# Nanobody recognition of a gamma-butyrobetaine hydroxylase-like domain

The target is a gamma-butyrobetaine hydroxylase-like N-terminal domain-containing protein from Chloroflexota.

Target sequence: MAEPKYEPRSINVQEEGMYVLWQDGKQFLLAHKILRGNCNCASCVDEMTHVRHVGVEDVADNIKIEDILEIGNYAVGILFSDLHDTGIFPFKHIRTLCEGEGQEVA

Starting nanobody, numbered sequentially: QVQLVESGGGLVQPGGSLRLSCAASGFTVRDNRMTWVRQAPGKGPEWIAVIGRFVVGPRTDSTKGRFTISRDNAKNTLYLQMTSLKPEDTALYYCAKELSFSREIEYRGPGTQVTVSS

In silico complex, binder last:
């Protein structure tokens, strides 16, 4: 059974970013740029060296989430406005980003 | 057998609001990727918003911030709350069930007409 803090209740994409309401009752806003710059796919992070090639500072300020696809019960795939679509974001990764880089919403 | 039936369309003045409903049978809206699509005369279809098991959000910039997709799982019904309506929102609005692993429409309803005119 997944812990409530790692289980989303809703994921809602808005102009300012992605809002995530978690089953533990907390809600966060993650900026589009934060999500794009933290993609862990093979194009963004070298699989052999683990060196990040594309980070937040490399992402355009006007980057947007264009679409989100649910992947099982554990992740979402995100399409970005730079046509990057190889990013799979496990819910644990999203929660970690929420707590470190997100803005908690009342 | 799968059925989707839209309602709530009509004539509304610019700046007005409407709530469209989509009653579903033959499957559960909660467990499926559902979308609202609109089609104006002479134009291609436009995907407006999506709701899945977890994900909710707009699919087009033109209605972003004005239209909100939601559902009532107890009634097995999908909604589209439309506000700040403009003449360019005039279209036939459909709800649709998408395939679970793609964005292709599996089933759709006959649609409900929304006309925004003074």
């Amino acid at each position: 059974m997944a812990e409530p803090k790692y289980e989303p209740r809703s994921i809602n994409v808005q102009e300012e970013g992605m809002y995530v309401l978690w089953q533990d009752g907390k809600q966060f806003l993650l900026a589009h740029k934060i999500l794009r710059g933290n993609c862990n796919c093979a194009s963004c992070v070298d699989e052999m060296t683990h060196v990040r090639h594309v980070g937040v500072e490399d992402v355009a300020d006007n980057i947007k989430i264009e679409d989100i696809l649910e992947i099982g019960n554990y992740a979402v795939g995100i399409l970005f406005s730079d046509l990057h679509d190889t990013g799979i974001f496990p819910f644990k990764h999203i929660r970690t980003l929420c707590e470190g880089e997100g803005q908690e919403v009342a | 057998q799968v059925q989707l039936v839209e309602s709530g369309g009509g004539l509304v003045q610019p700046g007005g609001s409407l709530r469209l409903s989509c009653a579903a049978s033959g499957f559960t809206v909660r467990d499926n990727r559902m979308t609202w699509v609109r089609q104006a005369p002479g134009k291609g279809p436009e995907w407006i918003a999506v709701i899945g098991r977890f994900v909710v959000g707009p699919r087009t910039d033109s209605t972003k911030g004005r239209f909100t997709i939601s559902r009532d799982n107890a009634k097995n019904t999908l909604y589209l709350q439309m506000t700040s309506l403009k003449p360019e929102d005039t279209a036939l609005y459909y709800c649709a069930k998408e395939l679970s692993f793609s964005r292709e429409i599996e089933y759709r309803g006959p649609g409900t007409q929304v006309t925004v005119s003074s």

All structures and changes in binding described here are computed predictions, unconfirmed by measurement.

## Around target D67 and E70

The first design carries R59K and is classified as neutral for predicted affinity. In the parent, the best design so far, this CDR2 arginine forms a salt bridge with target D67. Lysine keeps the bridge, suggesting that either positive side chain serves.

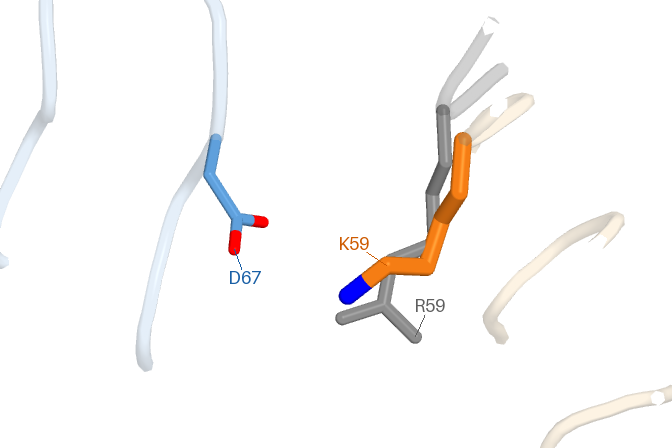
R59K beside target D67, with the old side chain in gray, the new one in orange and the target residue in blue. In every panel, a dashed line is a polar contact in that particular model; the text goes by what most predictions agree on, which may be fewer bonds.

Swapping in V55N is predicted to leave the nanobody a weaker binder. This CDR2 valine rests against target I11, I68 and E70, and its backbone hydrogen-bonds to E70. The variant cannot be placed reliably, but asparagine's longer amide side chain may fit this partly hydrophobic site poorly.

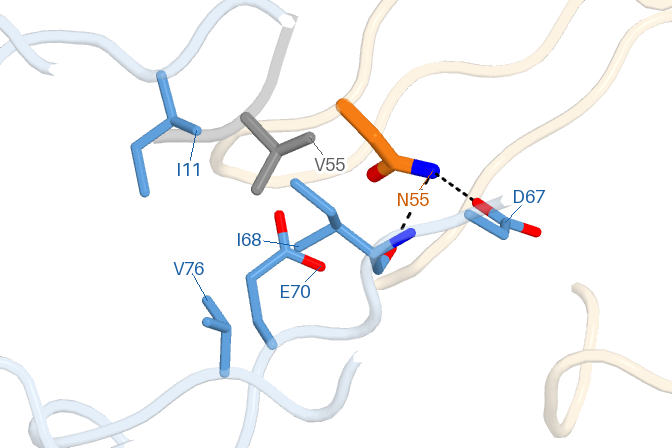
V55N with target I11, I68, E70 and V76.

The predicted effect of R59K together with R103L is null. K59 again pairs with target D67. In CDR3, R103 gives up its own bridge to D67, and the leucine only grazes target D67 and L69, so that bridge appears dispensable.

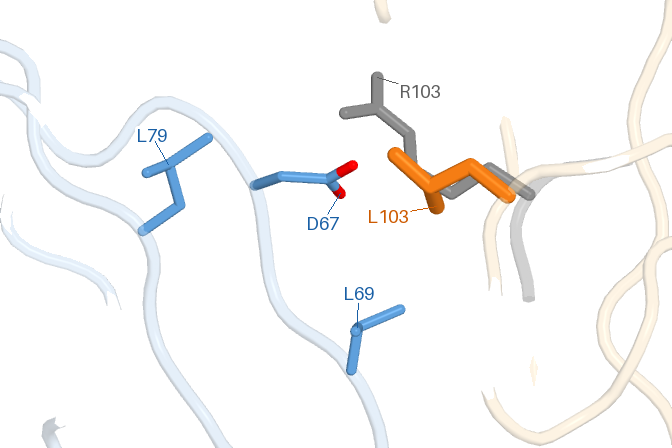
R103L with target D67, L69 and L79.

Applied to CDR1, R33W is predicted to be neutral for binding. Arginine forms a salt bridge with target D67 and a hydrogen bond to the I68 backbone. Tryptophan instead lies against target L69 and E70, while binder F101 gains contact with E70. The added packing may offset the lost polar bonds.

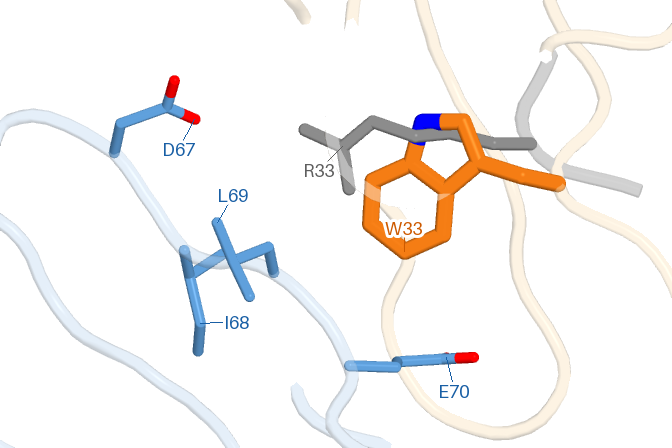
R33W with target D67, I68, L69 and E70.

## CDR2 along the target's strands

Against the parent, still the starting design, the V55R variant is expected to bind more weakly. Its pose is uncertain. Although acidic target residues lie nearby, arginine is probably too long for the space valine occupies among target I11, I68 and E70.

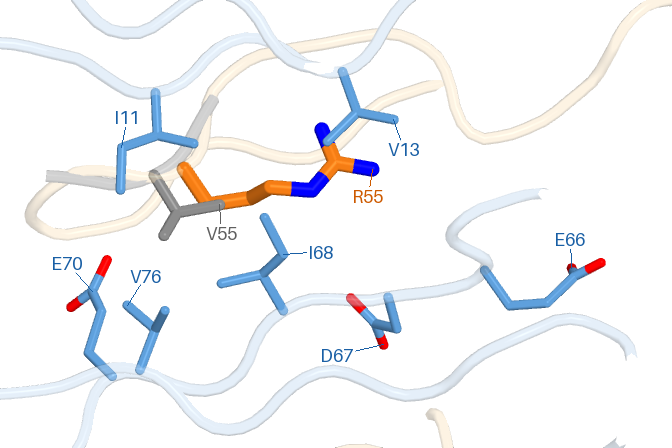
V55R with target I11, D67, I68 and E70.

The CDR2 mutation G52I is classed as neutral for predicted affinity. Glycine scarcely reaches target E70, whereas isoleucine settles against it, and the backbone of binder V56 gains a hydrogen bond to target N12. These extra contacts bring no evident advantage, and glycine stays.

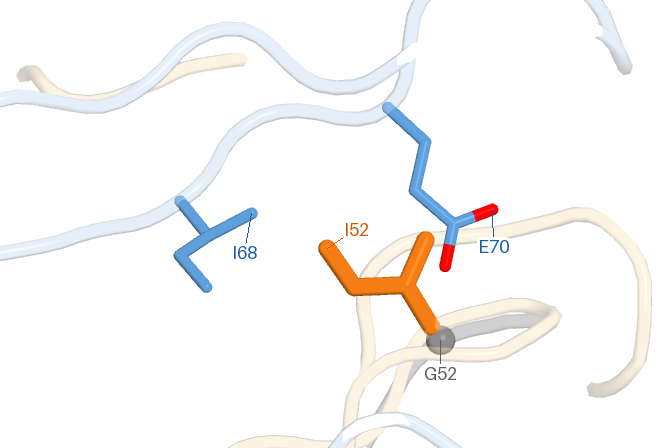
G52I with target I68 and E70.

Introducing R53G and R103L together is predicted to weaken binding. In the parent, the R53 backbone hydrogen-bonds to target E70 and R103 pairs with target D67; the variant has no dependable model. Since R103L is tolerated alongside R59K, suspicion falls on glycine, which could loosen CDR2, but R53G is not tested alone.

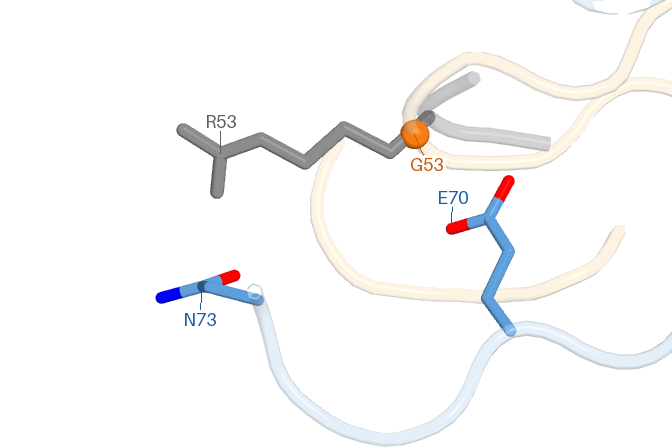
R53G with target E70 and N73.

The computed effect of G52Y on binding is unfavorable. Glycine makes only glancing contact with target E70, and tyrosine's contacts cannot be assigned. The position accepts isoleucine, so the difficulty may be the reach and rigidity of the aromatic ring.

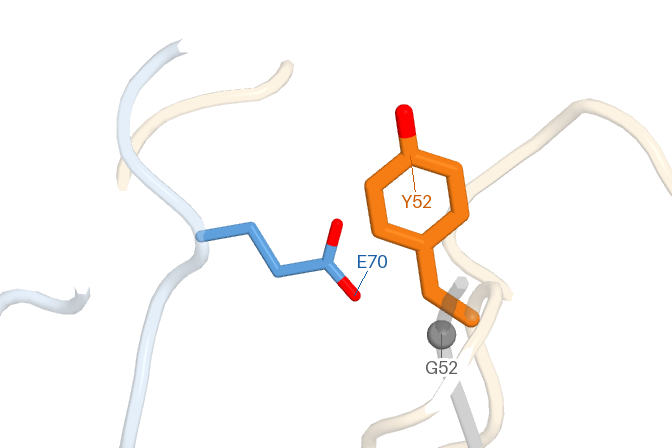
G52Y beside target E70.

In this binder, V56I is predicted to be neutral. Both residues make backbone-to-backbone hydrogen bonds with target I11 and V13 and lean on N12. An extra methylene leaves this strand-like pairing as it is.

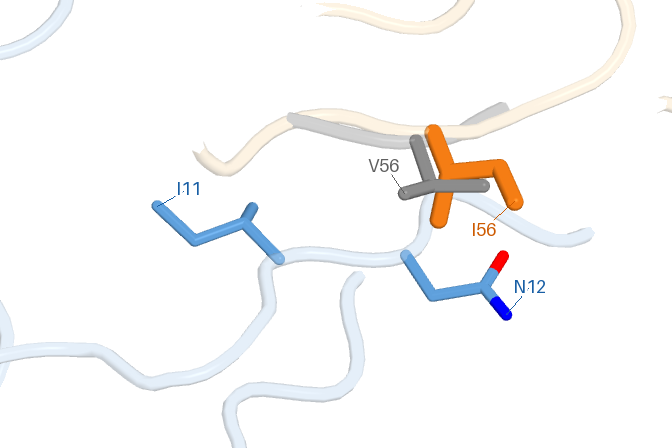
V56I with target I11 and N12.

Compared with the parent, the F54S variant is predicted to bind more weakly. Phenylalanine nestles among target P8, E70 and F91, while its backbone bonds to I11 and E70. No reliable pose emerges with serine, which suggests that the ring's hydrophobic surface helps seat CDR2.

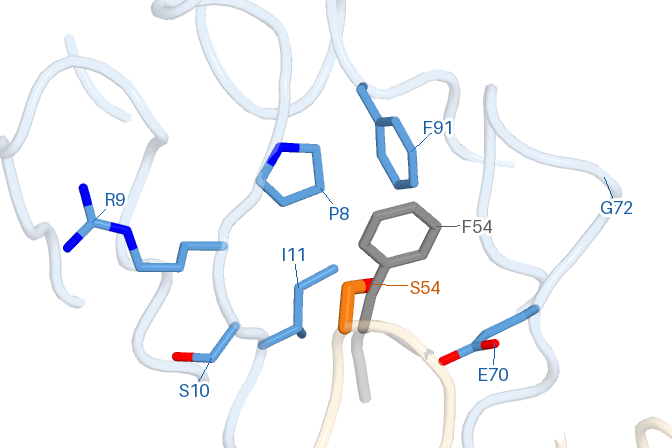
F54S laid onto the parent's pose, with target P8, I11, E70 and F91.

## The loops facing target L69 to N73

The double mutant F101M and S102K is classified as enhancing predicted affinity. In CDR3, F101 only brushes target L69, whereas methionine rests against I71. S102 has no lasting contact, and lysine just reaches target L69. Binder P58 also gains contact with target V13. A flexible methionine may fit better, and lysine may suit the acidic surroundings, but neither is tested alone. Both pass into the new parent.

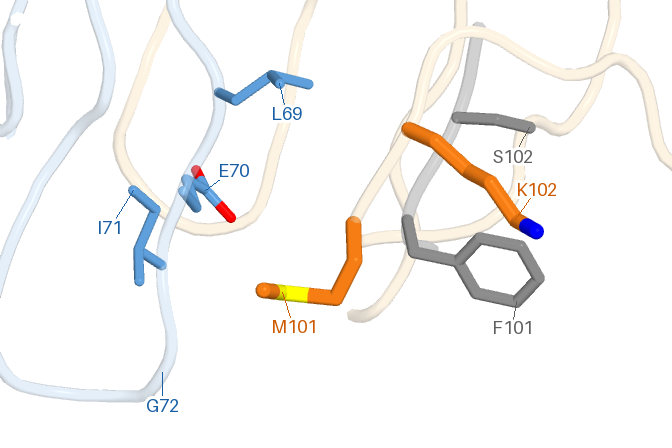
F101M and S102K with target L69, E70, I71 and G72.

Swapping in V55H is expected to make this parent a weaker binder. The model does not settle where histidine sits. Like asparagine and arginine, it extends farther than valine and may crowd target I11, I68 and E70.

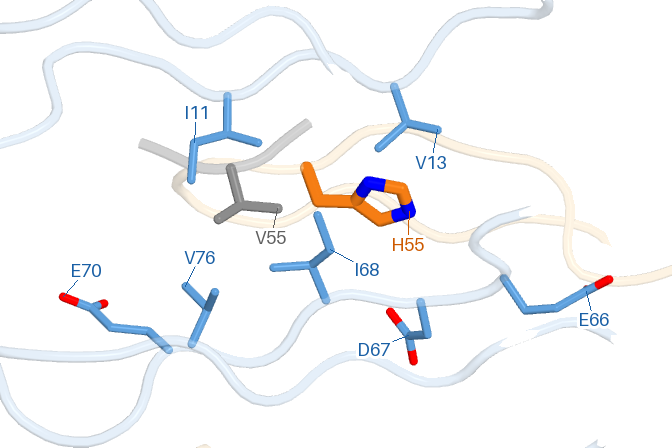
V55H with target I11, I68, E70 and V76.

The predicted effect of R53W is strongly unfavorable. In the current parent, R53 supplements its backbone bond to target E70 with a salt bridge to that residue and hydrogen bonds to target N73 and the G72 backbone. Tryptophan's placement is unresolved, but a bulky, neutral ring is unlikely to reproduce this network.

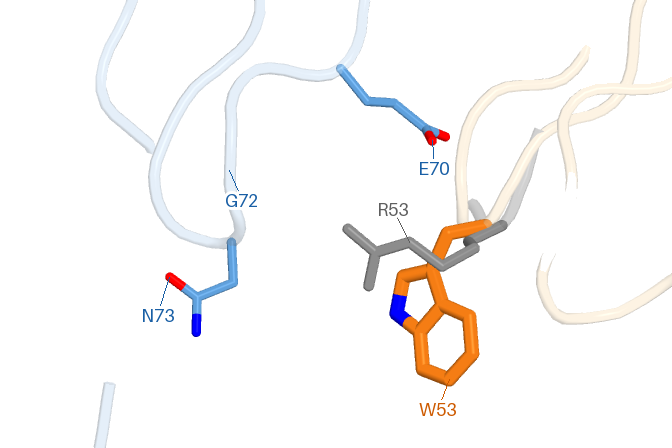
R53W with target E70, G72 and N73.

Applied together, R33E and G52R are predicted to be highly detrimental. The parent's R33 engages target D67, I68 and L69, and G52 skims target E70; the variant yields no trustworthy arrangement. Glutamate could repel D67, and arginine could overfill position 52, as tyrosine may. Their contributions cannot be separated.

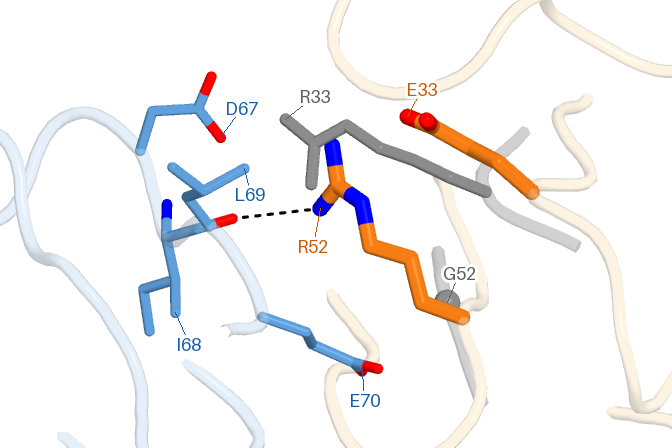
R33E and G52R with target D67, I68, L69 and E70.

Set against the parent, the S100G variant is predicted to bind more tightly, and it is carried forward. Both residues hardly meet target L69, so local contacts do not explain the gain. Elsewhere, binder F54 gains contact with target V76 and binder R103 loses its bridge to target D67. Glycine may let CDR3 settle differently.

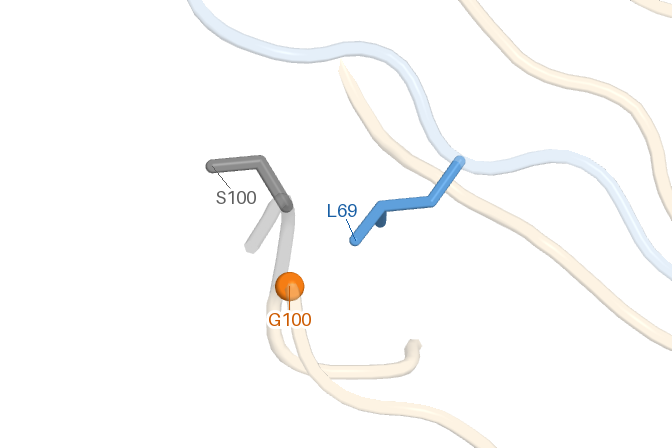
S100G beside target L69.

## CDR2 beside target N12 and E70

V56T is classed as affinity-enhancing in the prediction and joins the parent. Threonine keeps the backbone bonds to target I11 and V13. It has nearly valine's shape, but a hydroxyl replaces one methyl, turning simple contact with target N12 into a hydrogen bond that plausibly explains the gain.

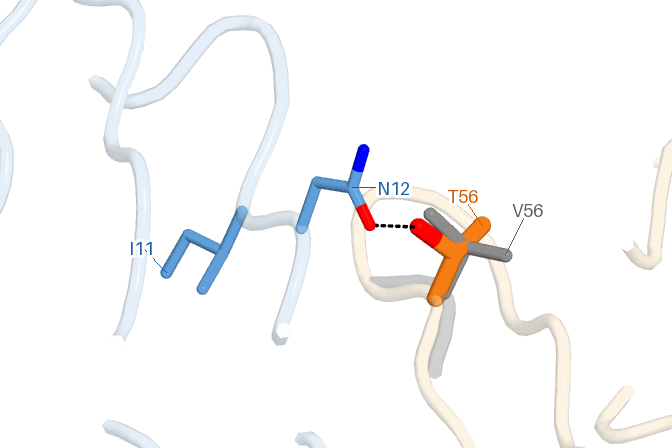
V56T with target I11 and N12.

Swapping in V55S is predicted to give a stronger binder, which becomes the parent. Serine retains valine's contacts with target I68 and E70, including the backbone bond, and adds contact with I11 and a side-chain hydrogen bond to E70. Binder M101 gains contacts with target I68, G77 and I78, although binder R53 loses its bond to target N73. Size or geometry, more than polarity, thus seems to explain the earlier losses at position 55.

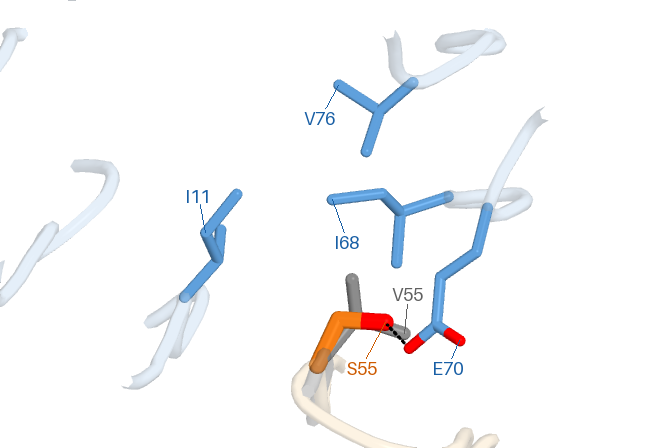
V55S with target I11, I68, E70 and V76.

The computed effect of T56I is strongly unfavorable. Backbone pairing with target I11 and V13 survives, but isoleucine can only lean on N12, without threonine's hydrogen bond. Binder R33, R59 and G65 also lose their respective contact with target L69, salt bridge to D67 and backbone bond to E15, suggesting a wider shift.

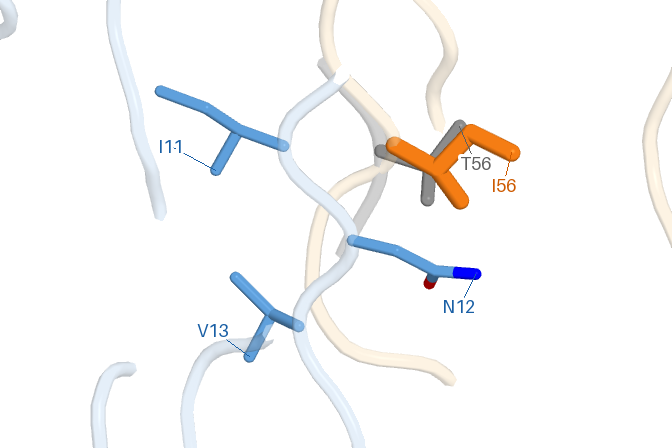
T56I with target I11, N12 and V13.

Applied to the same parent, T56V is predicted to be highly detrimental. Valine also keeps the backbone pairing while trading the hydrogen bond to target N12 for packing. Binder D61 moves away from the like-charged target E15, yet this does not compensate. Because valine matches threonine in size, the comparison points to the hydroxyl.

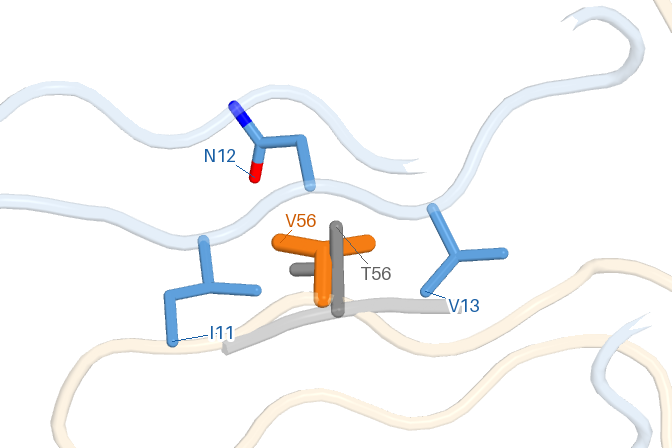
T56V with target I11, N12 and V13.

## The whole interface

The best design carries V55S, V56T, S100G, F101M and S102K. It is predicted to bind far better than the starting nanobody, with a confidently modelled interface.

Final sequence: QVQLVESGGGLVQPGGSLRLSCAASGFTVRDNRMTWVRQAPGKGPEWIAVIGRFSTGPRTDSTKGRFTISRDNAKNTLYLQMTSLKPEDTALYYCAKELGMKREIEYRGPGTQVTVSS

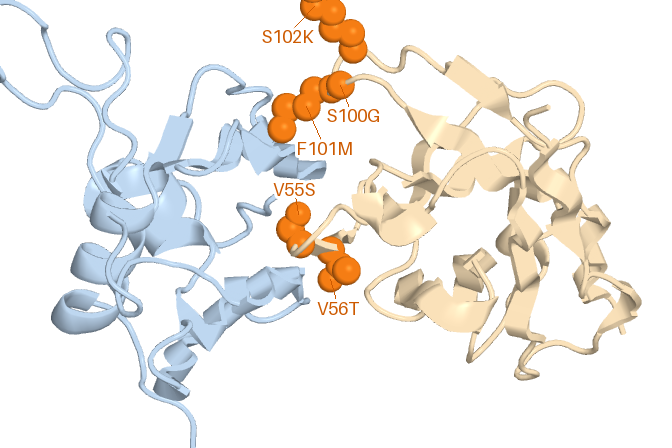
The final complex, with the target in pale blue, the binder in pale orange and side chains that differ from the start as orange spheres.

The predictions favor a binder whose CDR2 backbone pairs with target I11 and V13 and bonds to E70. Along that loop, they favor arginine at 53 for target E70 and G72, phenylalanine at 54 for the hydrophobic patch of target P8, I11, V76 and F91, and small hydroxyl side chains at 55 and 56: serine for target E70 and threonine for target N12.

Around this core, binder R33 and R59 pair with target D67, although tryptophan at 33 and lysine at 59 are each tolerated in the starting design. CDR3 fares best with glycine at 100 and the M101 and K102 pair, the methionine lying across target residues 67 to 69 and 77 to 79. A salt bridge from binder position 103 appears unnecessary.

The predictions argue against side chains longer than valine at binder position 55, purely hydrophobic ones at 56, loss of the ring at 54, tyrosine at 52 and tryptophan at 53. Glycine at 53, glutamate at 33 and arginine at 52 are also suspect, though each is seen only in a double mutant.